User: The target is a type II toxin-antitoxin system RelE/ParE family toxin from Rhizobiaceae.

Target sequence: MTVRLTVEAGRDLAEIARYTVTAFGVAQAMHYAALIEHAMGLLAENPLRPASRARDELRPGVRSMHLSRAAARRHAAAHVLYYHLVAGPDEAQDIVILRVLHERMEPLKRLVDANSPEKDSPP

Starting nanobody: ELQLVESGGGLVQAGGSLTVSCAASGFTISTYSVHWSRQAPGKERELVATIYRTGVTYYADTVKGRFTISRDNAKNTLYLQMNSLKPEDTAMYYCARFSLEKGSTIYWGQGTQVTVSG

The predicted pose of the binder on its target:
Amino acid sequence: MTVRLTVEAGRDLAEIARYTVTAFGVAQAMHYAALIEHAMGLLAENPLRPASRARDELRPGVRSMHLSRAAARRHAAAHVLYYHLVAGPDEAQDIVILRVLHERMEPLKRLVDANSPEKDSPP
Amino acid sequence: ELQLVESGGGLVQAGGSLTVSCAASGFTISTYSVHWSRQAPGKERELVATIYRTGVTYYADTVKGRFTISRDNAKNTLYLQMNSLKPEDTAMYYCARFSLEKGSTIYWGQGTQVTVSG
Repeated sequence: MTVRLTVEAGRDLAEIARYTVTAFGVAQAMHYAALIEHAMGLLAENPLRPASRARDELRPGVRSMHLSRAAARRHAAAHVLYYHLVAGPDEAQDIVILRVLHERMEPLKRLVDANSPEKDSPP
Repeated sequence: ELQLVESGGGLVQAGGSLTVSCAASGFTISTYSVHWSRQAPGKERELVATIYRTGVTYYADTVKGRFTISRDNAKNTLYLQMNSLKPEDTAMYYCARFSLEKGSTIYWGQGTQVTVSG
């Protein structure tokens, strides 16, 4: 099982890193990057783990997991991973991270762009 | 034993290009986020670029569009390609790995000096 990111999720990570360096310094930015990766590893082990939540009200098949559920210390994180499962080759499933949003952000509108099909264009 | 060894630094003229490398041993770079940082004399250390396990990248605003972080997993080596170099890029360049393990440790290399003249 692999973990892939949408373009939007990749931009979210870059913005988080930029903010964290500015607000808390290099060491905290590196720590937060490692925490995000640990969380993705937990999802790769079990994408339906008890720490995650079904979020079908946002879109069918979307799940979320708060990064604090991957942290050793409480209050160590303020972001939420939004993801879904897609069929890979040979019936394997892949995890696609749709967005990584601050807990105070409204996810519904922000997920539209990450899940939007390509715009209609003539061939 | 975990080691990070930077190389490839040197003197280059403004507008030029340079690639620095970081050979890792004792861990597999593709399984962690790894970073380039830099420190100029009299200044605080600055995070320059990050590559996550998944391949997603981050760049500081001061280098975005000019620098490229990459890795060669077969050689267990991290790279920083630096283009359009400016005198302000003059610094000691370090690669680093952060560990969430006991003690929350940053592993640094010894650094490689990059000097941009002009």

Expert: Every structure and effect on binding described here comes from computation rather than experiment.

User: Numbering each chain sequentially, the first candidate has tyrosine in place of Phe98 in the binder's CDR3. The phenylalanine touches target Met30, His31 and Ala34. What happens?

Expert: Computed binding goes up sharply, and this becomes the current lead. Tyr98 has the same neighbours, while binder Ser33 loses a hydrogen bond to target Glu37. The added hydroxyl may suit the partly polar surroundings, but the contacts don't explain so large a gain.

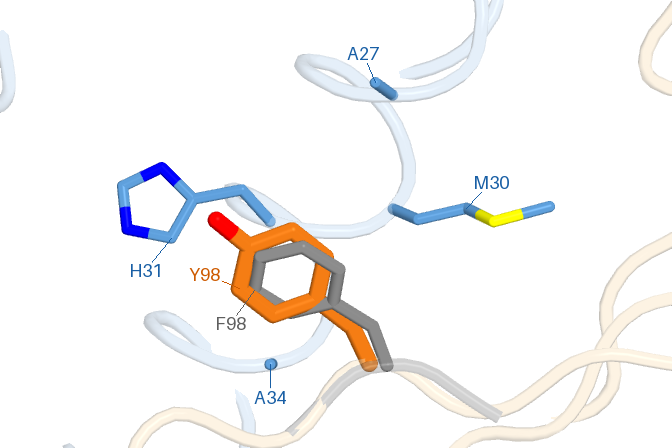
Tyrosine (orange) in place of Phe98 (gray), with target Ala27, Met30, His31 and Ala34 in blue. The close-ups each come from a single predicted structure, whose polar contacts are dashed; the text goes by what most predictions agree on, which may be fewer bonds.

User: What about tryptophan in place of Tyr52, the CDR2 residue lying against target Leu13, Ala33 and Glu37?

Expert: The modelled interface improves, so Trp52 joins Tyr98 in the current lead. It meets the same residues, and binder Thr54 picks up target Met40. The larger ring probably covers this mostly nonpolar patch more fully.

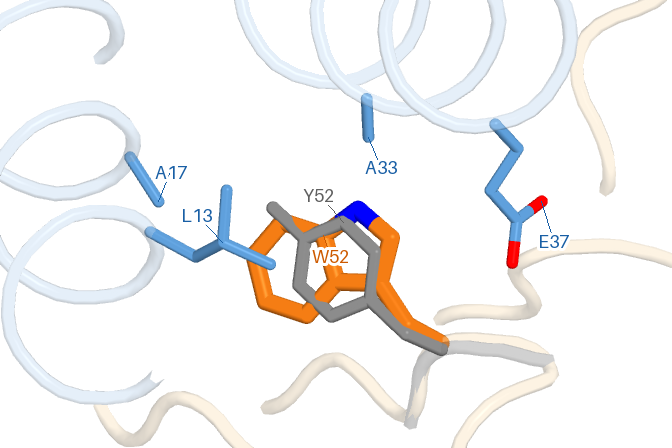
Tryptophan in place of Tyr52, beside target Leu13, Ala17, Ala33 and Glu37.

User: In CDR1, Ser33 touches and hydrogen-bonds to target Glu37. How does valine in place of Ser33 fare?

Expert: It is predicted to strengthen binding and is carried forward too. The hydrogen bonding goes, but Val33 rests against target Ala33, Ala34 and Glu37. Its compact, nonpolar shape plausibly suits the alanines of this helix.

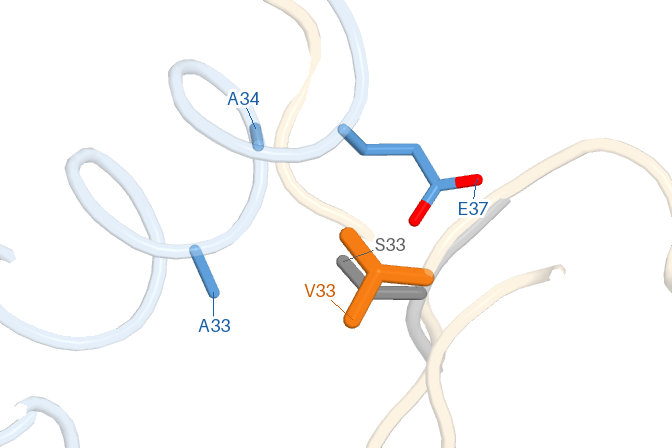
Valine in place of Ser33, with target Ala33, Ala34 and Glu37.

User: And alanine in place of Tyr58, whose ring in CDR2 lies along target Ala14, Ala17 and Arg18?

Expert: That candidate is expected to be a weaker binder than the current lead, so Tyr58 stays. Alanine reaches only target Ala14, and binder Arg53 stops packing against target Glu37. Losing the ring's coverage of the helix is the likely cost.

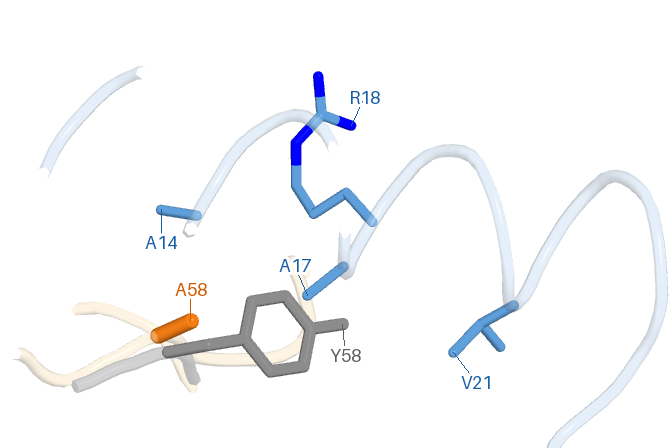
Alanine in place of Tyr58, facing target Ala14, Ala17, Arg18 and Val21.

User: Binder Trp52 contacts target Leu13, Ala33 and Glu37, and hydrogen-bonds to that alanine's backbone. What does asparagine in place of Trp52 do?

Expert: Computed binding goes down steeply, and the current lead keeps tryptophan. The candidate cannot be placed reliably on the target, so its contacts are unknown. A small polar side chain presumably cannot replace the broad aromatic surface.

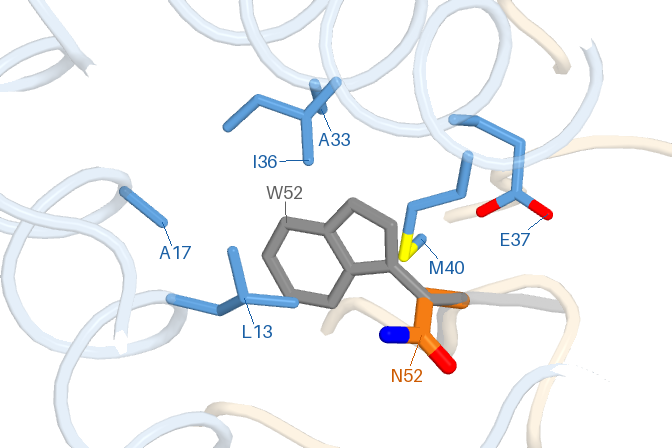
Asparagine in place of Trp52, overlaid on the earlier design's pose, with target Leu13, Ala17, Ala33, Ile36, Glu37 and Met40.

User: What of methionine in place of His35, a CDR1 residue touching target Met30?

Expert: The modelled interface deteriorates badly, so histidine stays. Met35 reaches target Val26 as well as Met30, and contacts appear elsewhere, including binder Trp52 with target Ile36. However, binder Val33, Thr54 and Val56 lose touch with target Glu37, Leu5 and Gly10, respectively. The flexible chain may shift how the binder sits, though the size of the drop is unexplained.

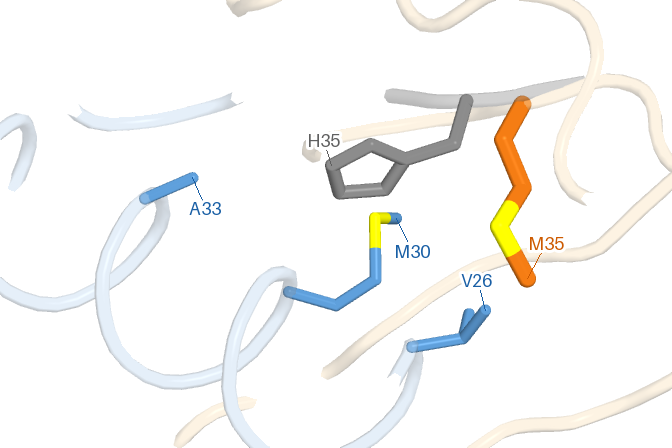
Methionine in place of His35, near target Val26, Met30 and Ala33.

User: Suppose the binder has asparagine in place of Val33, which sits against target Ala33, Ala34 and Glu37.

Expert: This is predicted to weaken binding and is not kept. Asn33 hydrogen-bonds to the backbone of target Ala33 and still meets Glu37, but no longer nestles against the alanines. The new bond may not repay the cost of burying a polar amide.

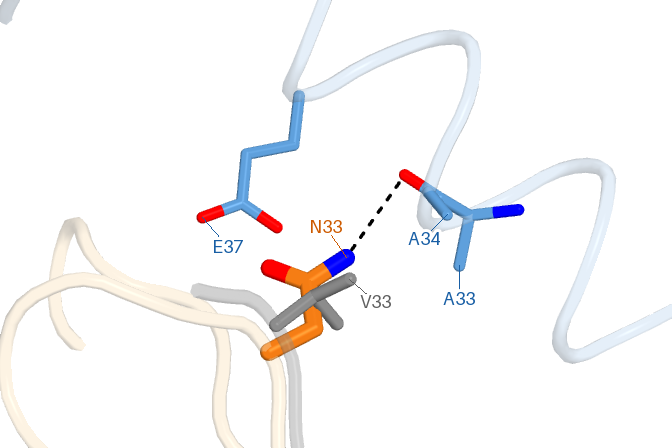
Asparagine in place of Val33, with target Ala33, Ala34 and Glu37.

User: Arg53 in CDR2 leans on target Glu37 and makes a backbone hydrogen bond to it. What follows from proline in place of Arg53?

Expert: Computed binding is essentially unchanged, and the current lead stands. Proline, which lacks a backbone NH, loses the bond and only grazes target Glu37. That suggests these arginine contacts contribute little.

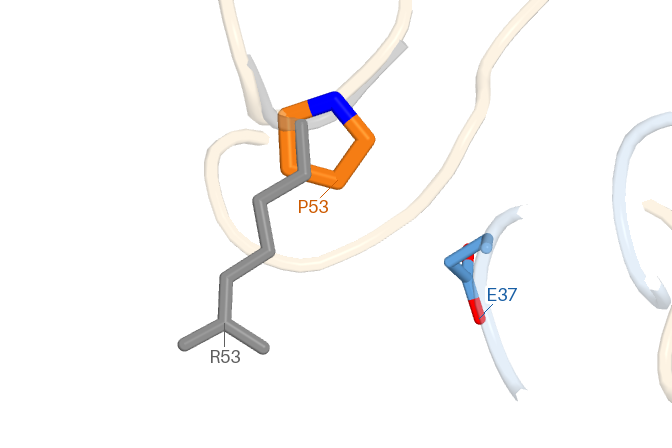
Proline in place of Arg53, next to target Glu37.

User: How about histidine in place of Val33, where the binder meets target Ala33, Ala34 and Glu37?

Expert: This candidate is expected to be a much weaker binder, so valine remains. His33 touches target Met30, Ala33 and Glu37, while binder Ala96 and Trp108 come away from Met30 and binder Val56 leaves target Gly10. The ring is probably too bulky here and disturbs the surrounding fit.

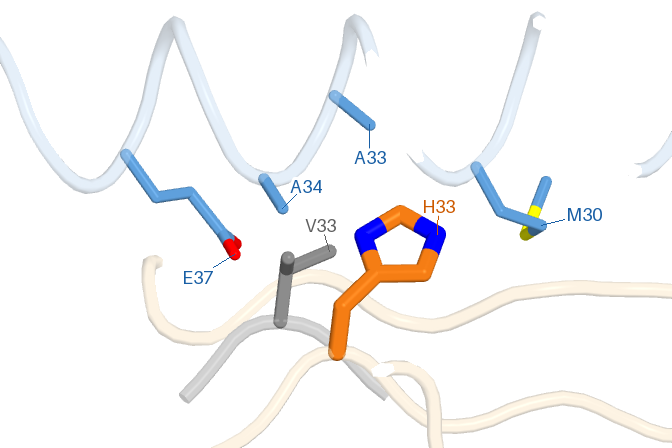
Histidine in place of Val33, among target Met30, Ala33, Ala34 and Glu37.

User: In CDR3, Leu100 contacts target Ala34 and His38. What happens with phenylalanine in place of Leu100?

Expert: The modelled interface is about as good as before, and leucine is retained. Phe100 keeps target Ala34 and trades His38 for His31 and Leu35, apparently an even exchange.

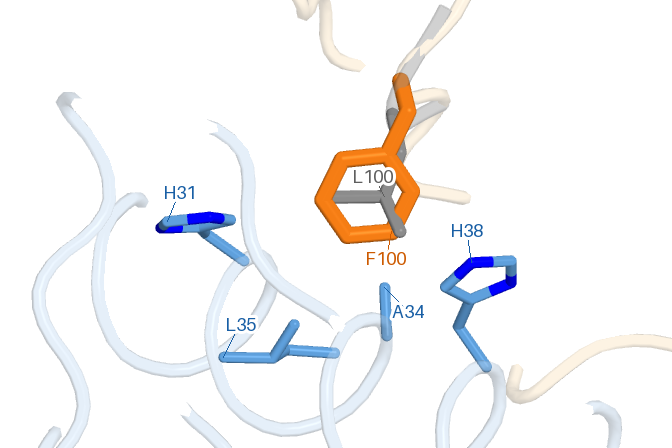
Phenylalanine in place of Leu100, with target His31, Ala34, Leu35 and His38.

User: And alanine in place of Val33, the binder's contact with target Ala33, Ala34 and Glu37?

Expert: Computed binding holds roughly steady, leaving the current lead as it is. The alanine gives up valine's packing but makes a backbone hydrogen bond to target Glu37. Since serine, asparagine and histidine all trail valine, being small and nonpolar seems to matter more than any particular contact.

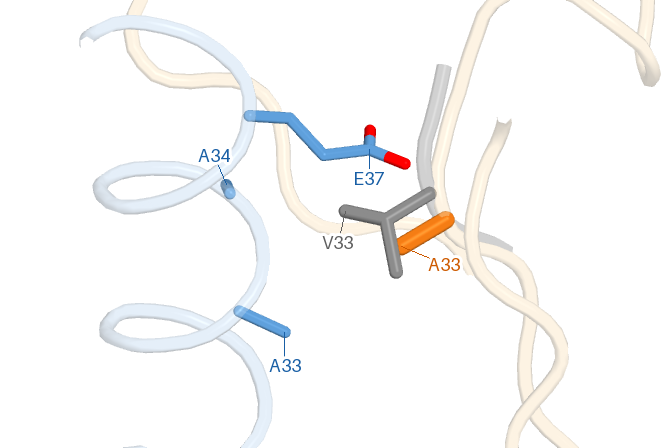
Alanine in place of Val33, beside target Ala33, Ala34 and Glu37.

User: Thr54 in CDR2 touches Leu5 on a target strand. What does arginine in place of Thr54 bring?

Expert: It is predicted to leave binding much the same, so it is not adopted. Arg54 lies against target Val3, Leu5 and Met40, hydrogen-bonds to the Val3 backbone and forms a salt bridge with Glu37. The cost of immobilizing a long, charged side chain and stripping away its water may cancel those gains.

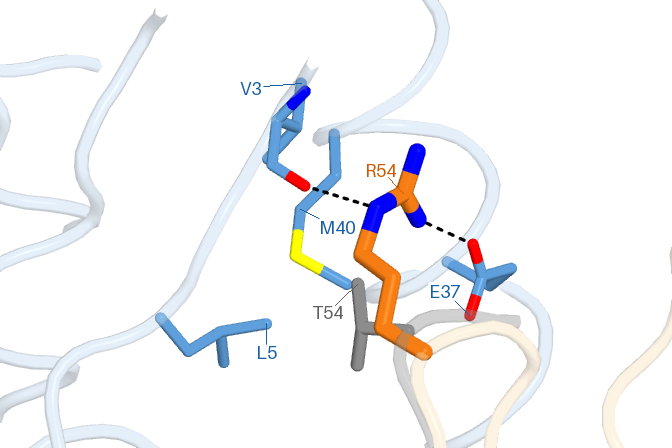
Arginine in place of Thr54, with target Val3, Leu5, Glu37 and Met40.

User: What about serine in place of Tyr98, the binder ring against target Met30, His31 and Ala34?

Expert: This candidate is expected to bind about equally well, and Tyr98 stays. Ser98 still touches target Met30 and His31 and hydrogen-bonds to the latter. Binder Ser104 also gains a backbone hydrogen bond to that histidine, and binder Leu100 reaches target Leu35. These contacts may offset the lost ring, and the hydroxyl shared by serine and tyrosine could be what phenylalanine lacks.

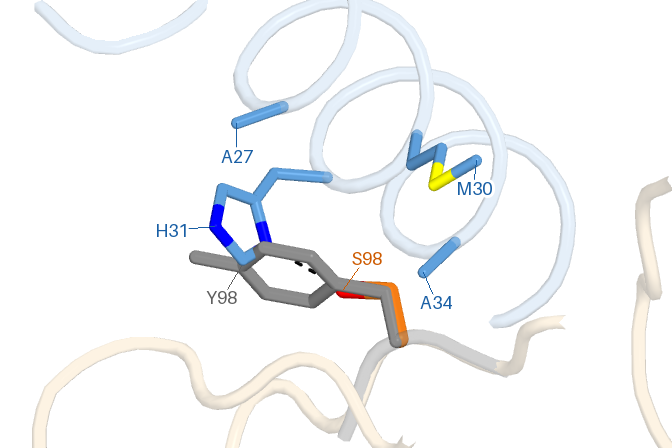
Serine in place of Tyr98, near target Ala27, Met30, His31 and Ala34.

User: Ile106 in CDR3 rests on target Ala27. How does tryptophan in place of Ile106 turn out?

Expert: Computed binding goes down, and the substitution is dropped. Trp106 touches target Met30 as well as Ala27, and binder Arg53 swaps packing for a salt bridge with target Glu37. The contacts show no clear cause, though crowding around target Met30 is possible.

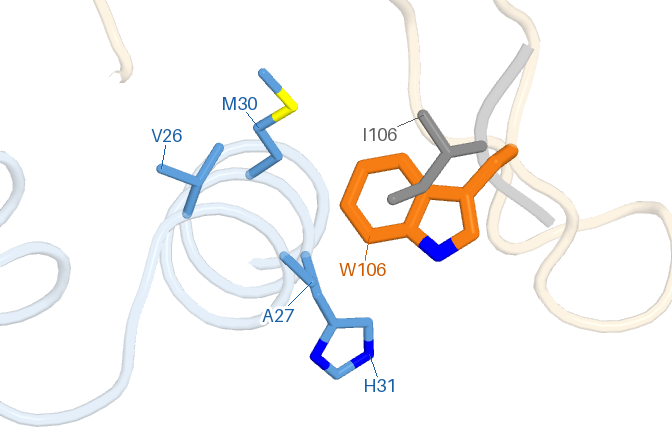
Tryptophan in place of Ile106, with target Val26, Ala27, Met30 and His31.

User: What is the effect of tyrosine in place of His35, the binder's neighbour of target Met30?

Expert: The modelled interface deteriorates, so the current lead keeps His35. Tyr35 touches target Met30 and Ala33 and hydrogen-bonds to the Met30 backbone, but binder Ala96 loses that methionine. As with Met35, contacts gained elsewhere don't compensate, which suggests histidine's size and polarity fit this space better.

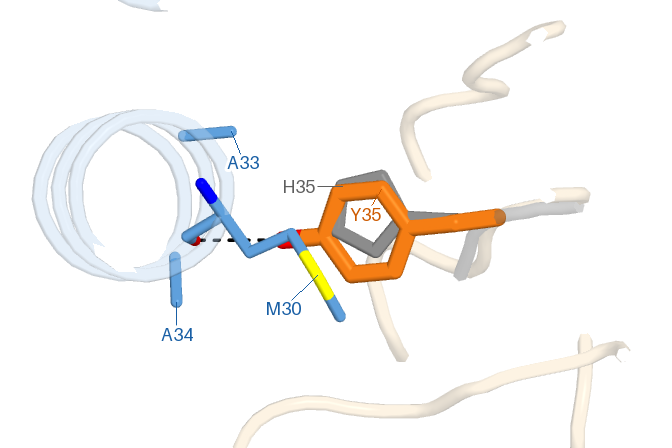
Tyrosine in place of His35, beside target Met30, Ala33 and Ala34.

User: And phenylalanine in place of Tyr58, where the binder covers target Ala14, Ala17 and Arg18?

Expert: Computed binding hardly moves, and tyrosine is retained. Phe58 covers the same residues. Binder Arg53 loses its packing with target Glu37, just as it does with Ala58, so the alanine's penalty probably comes from the missing ring. The hydroxyl looks dispensable.

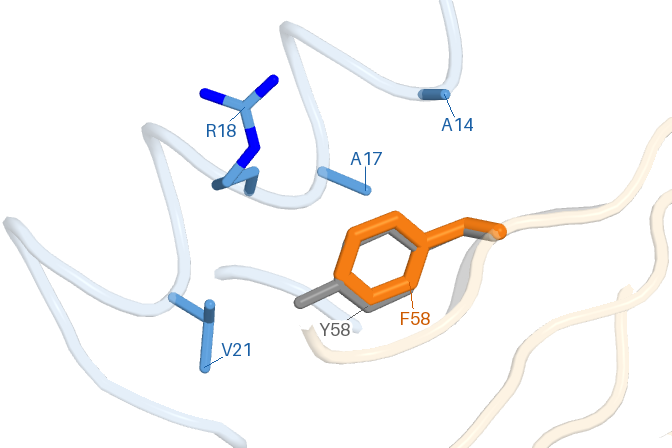
Phenylalanine in place of Tyr58, facing target Ala14, Ala17, Arg18 and Val21.

User: Which design is best overall, and what does this target want from a binder?

Expert: The best design combines valine in place of Ser33, tryptophan in place of Tyr52 and tyrosine in place of Phe98. It is expected to be a much stronger binder than the starting nanobody, and its interface is modelled with confidence.

Final sequence: ELQLVESGGGLVQAGGSLTVSCAASGFTISTYVVHWSRQAPGKERELVATIWRTGVTYYADTVKGRFTISRDNAKNTLYLQMNSLKPEDTAMYYCARYSLEKGSTIYWGQGTQVTVSG

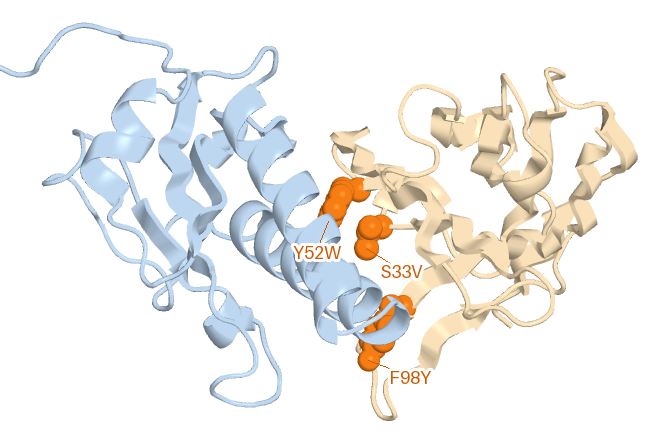
The whole final complex, with the target pale blue, the binder pale orange and the substituted Val33, Trp52 and Tyr98 side chains as orange spheres.

The predictions favor aromatic coverage of the target's helices from CDR2. Tryptophan does best of the residues tried at binder position 52, against target Leu13, Ala33 and Glu37. At position 58, either tyrosine or phenylalanine serves over target Ala14, Ala17 and Arg18.

Nearby, they favor a close fit: a small nonpolar valine or alanine at binder position 33, and histidine at 35 against target Met30. At binder position 98, near target His31, they prefer tyrosine to phenylalanine, with serine doing about as well as tyrosine in the improved design. Binder positions 53, 54 and 100 each tolerate the one substitution tried, without benefit.

The predictions argue against removing the binder's rings at 52 or 58, putting polar or bulky residues at 33, using methionine or tyrosine at 35, and enlarging 106 to tryptophan. On this surface, they favor side chains that fit the available space over ones that merely add hydrogen bonds or salt bridges.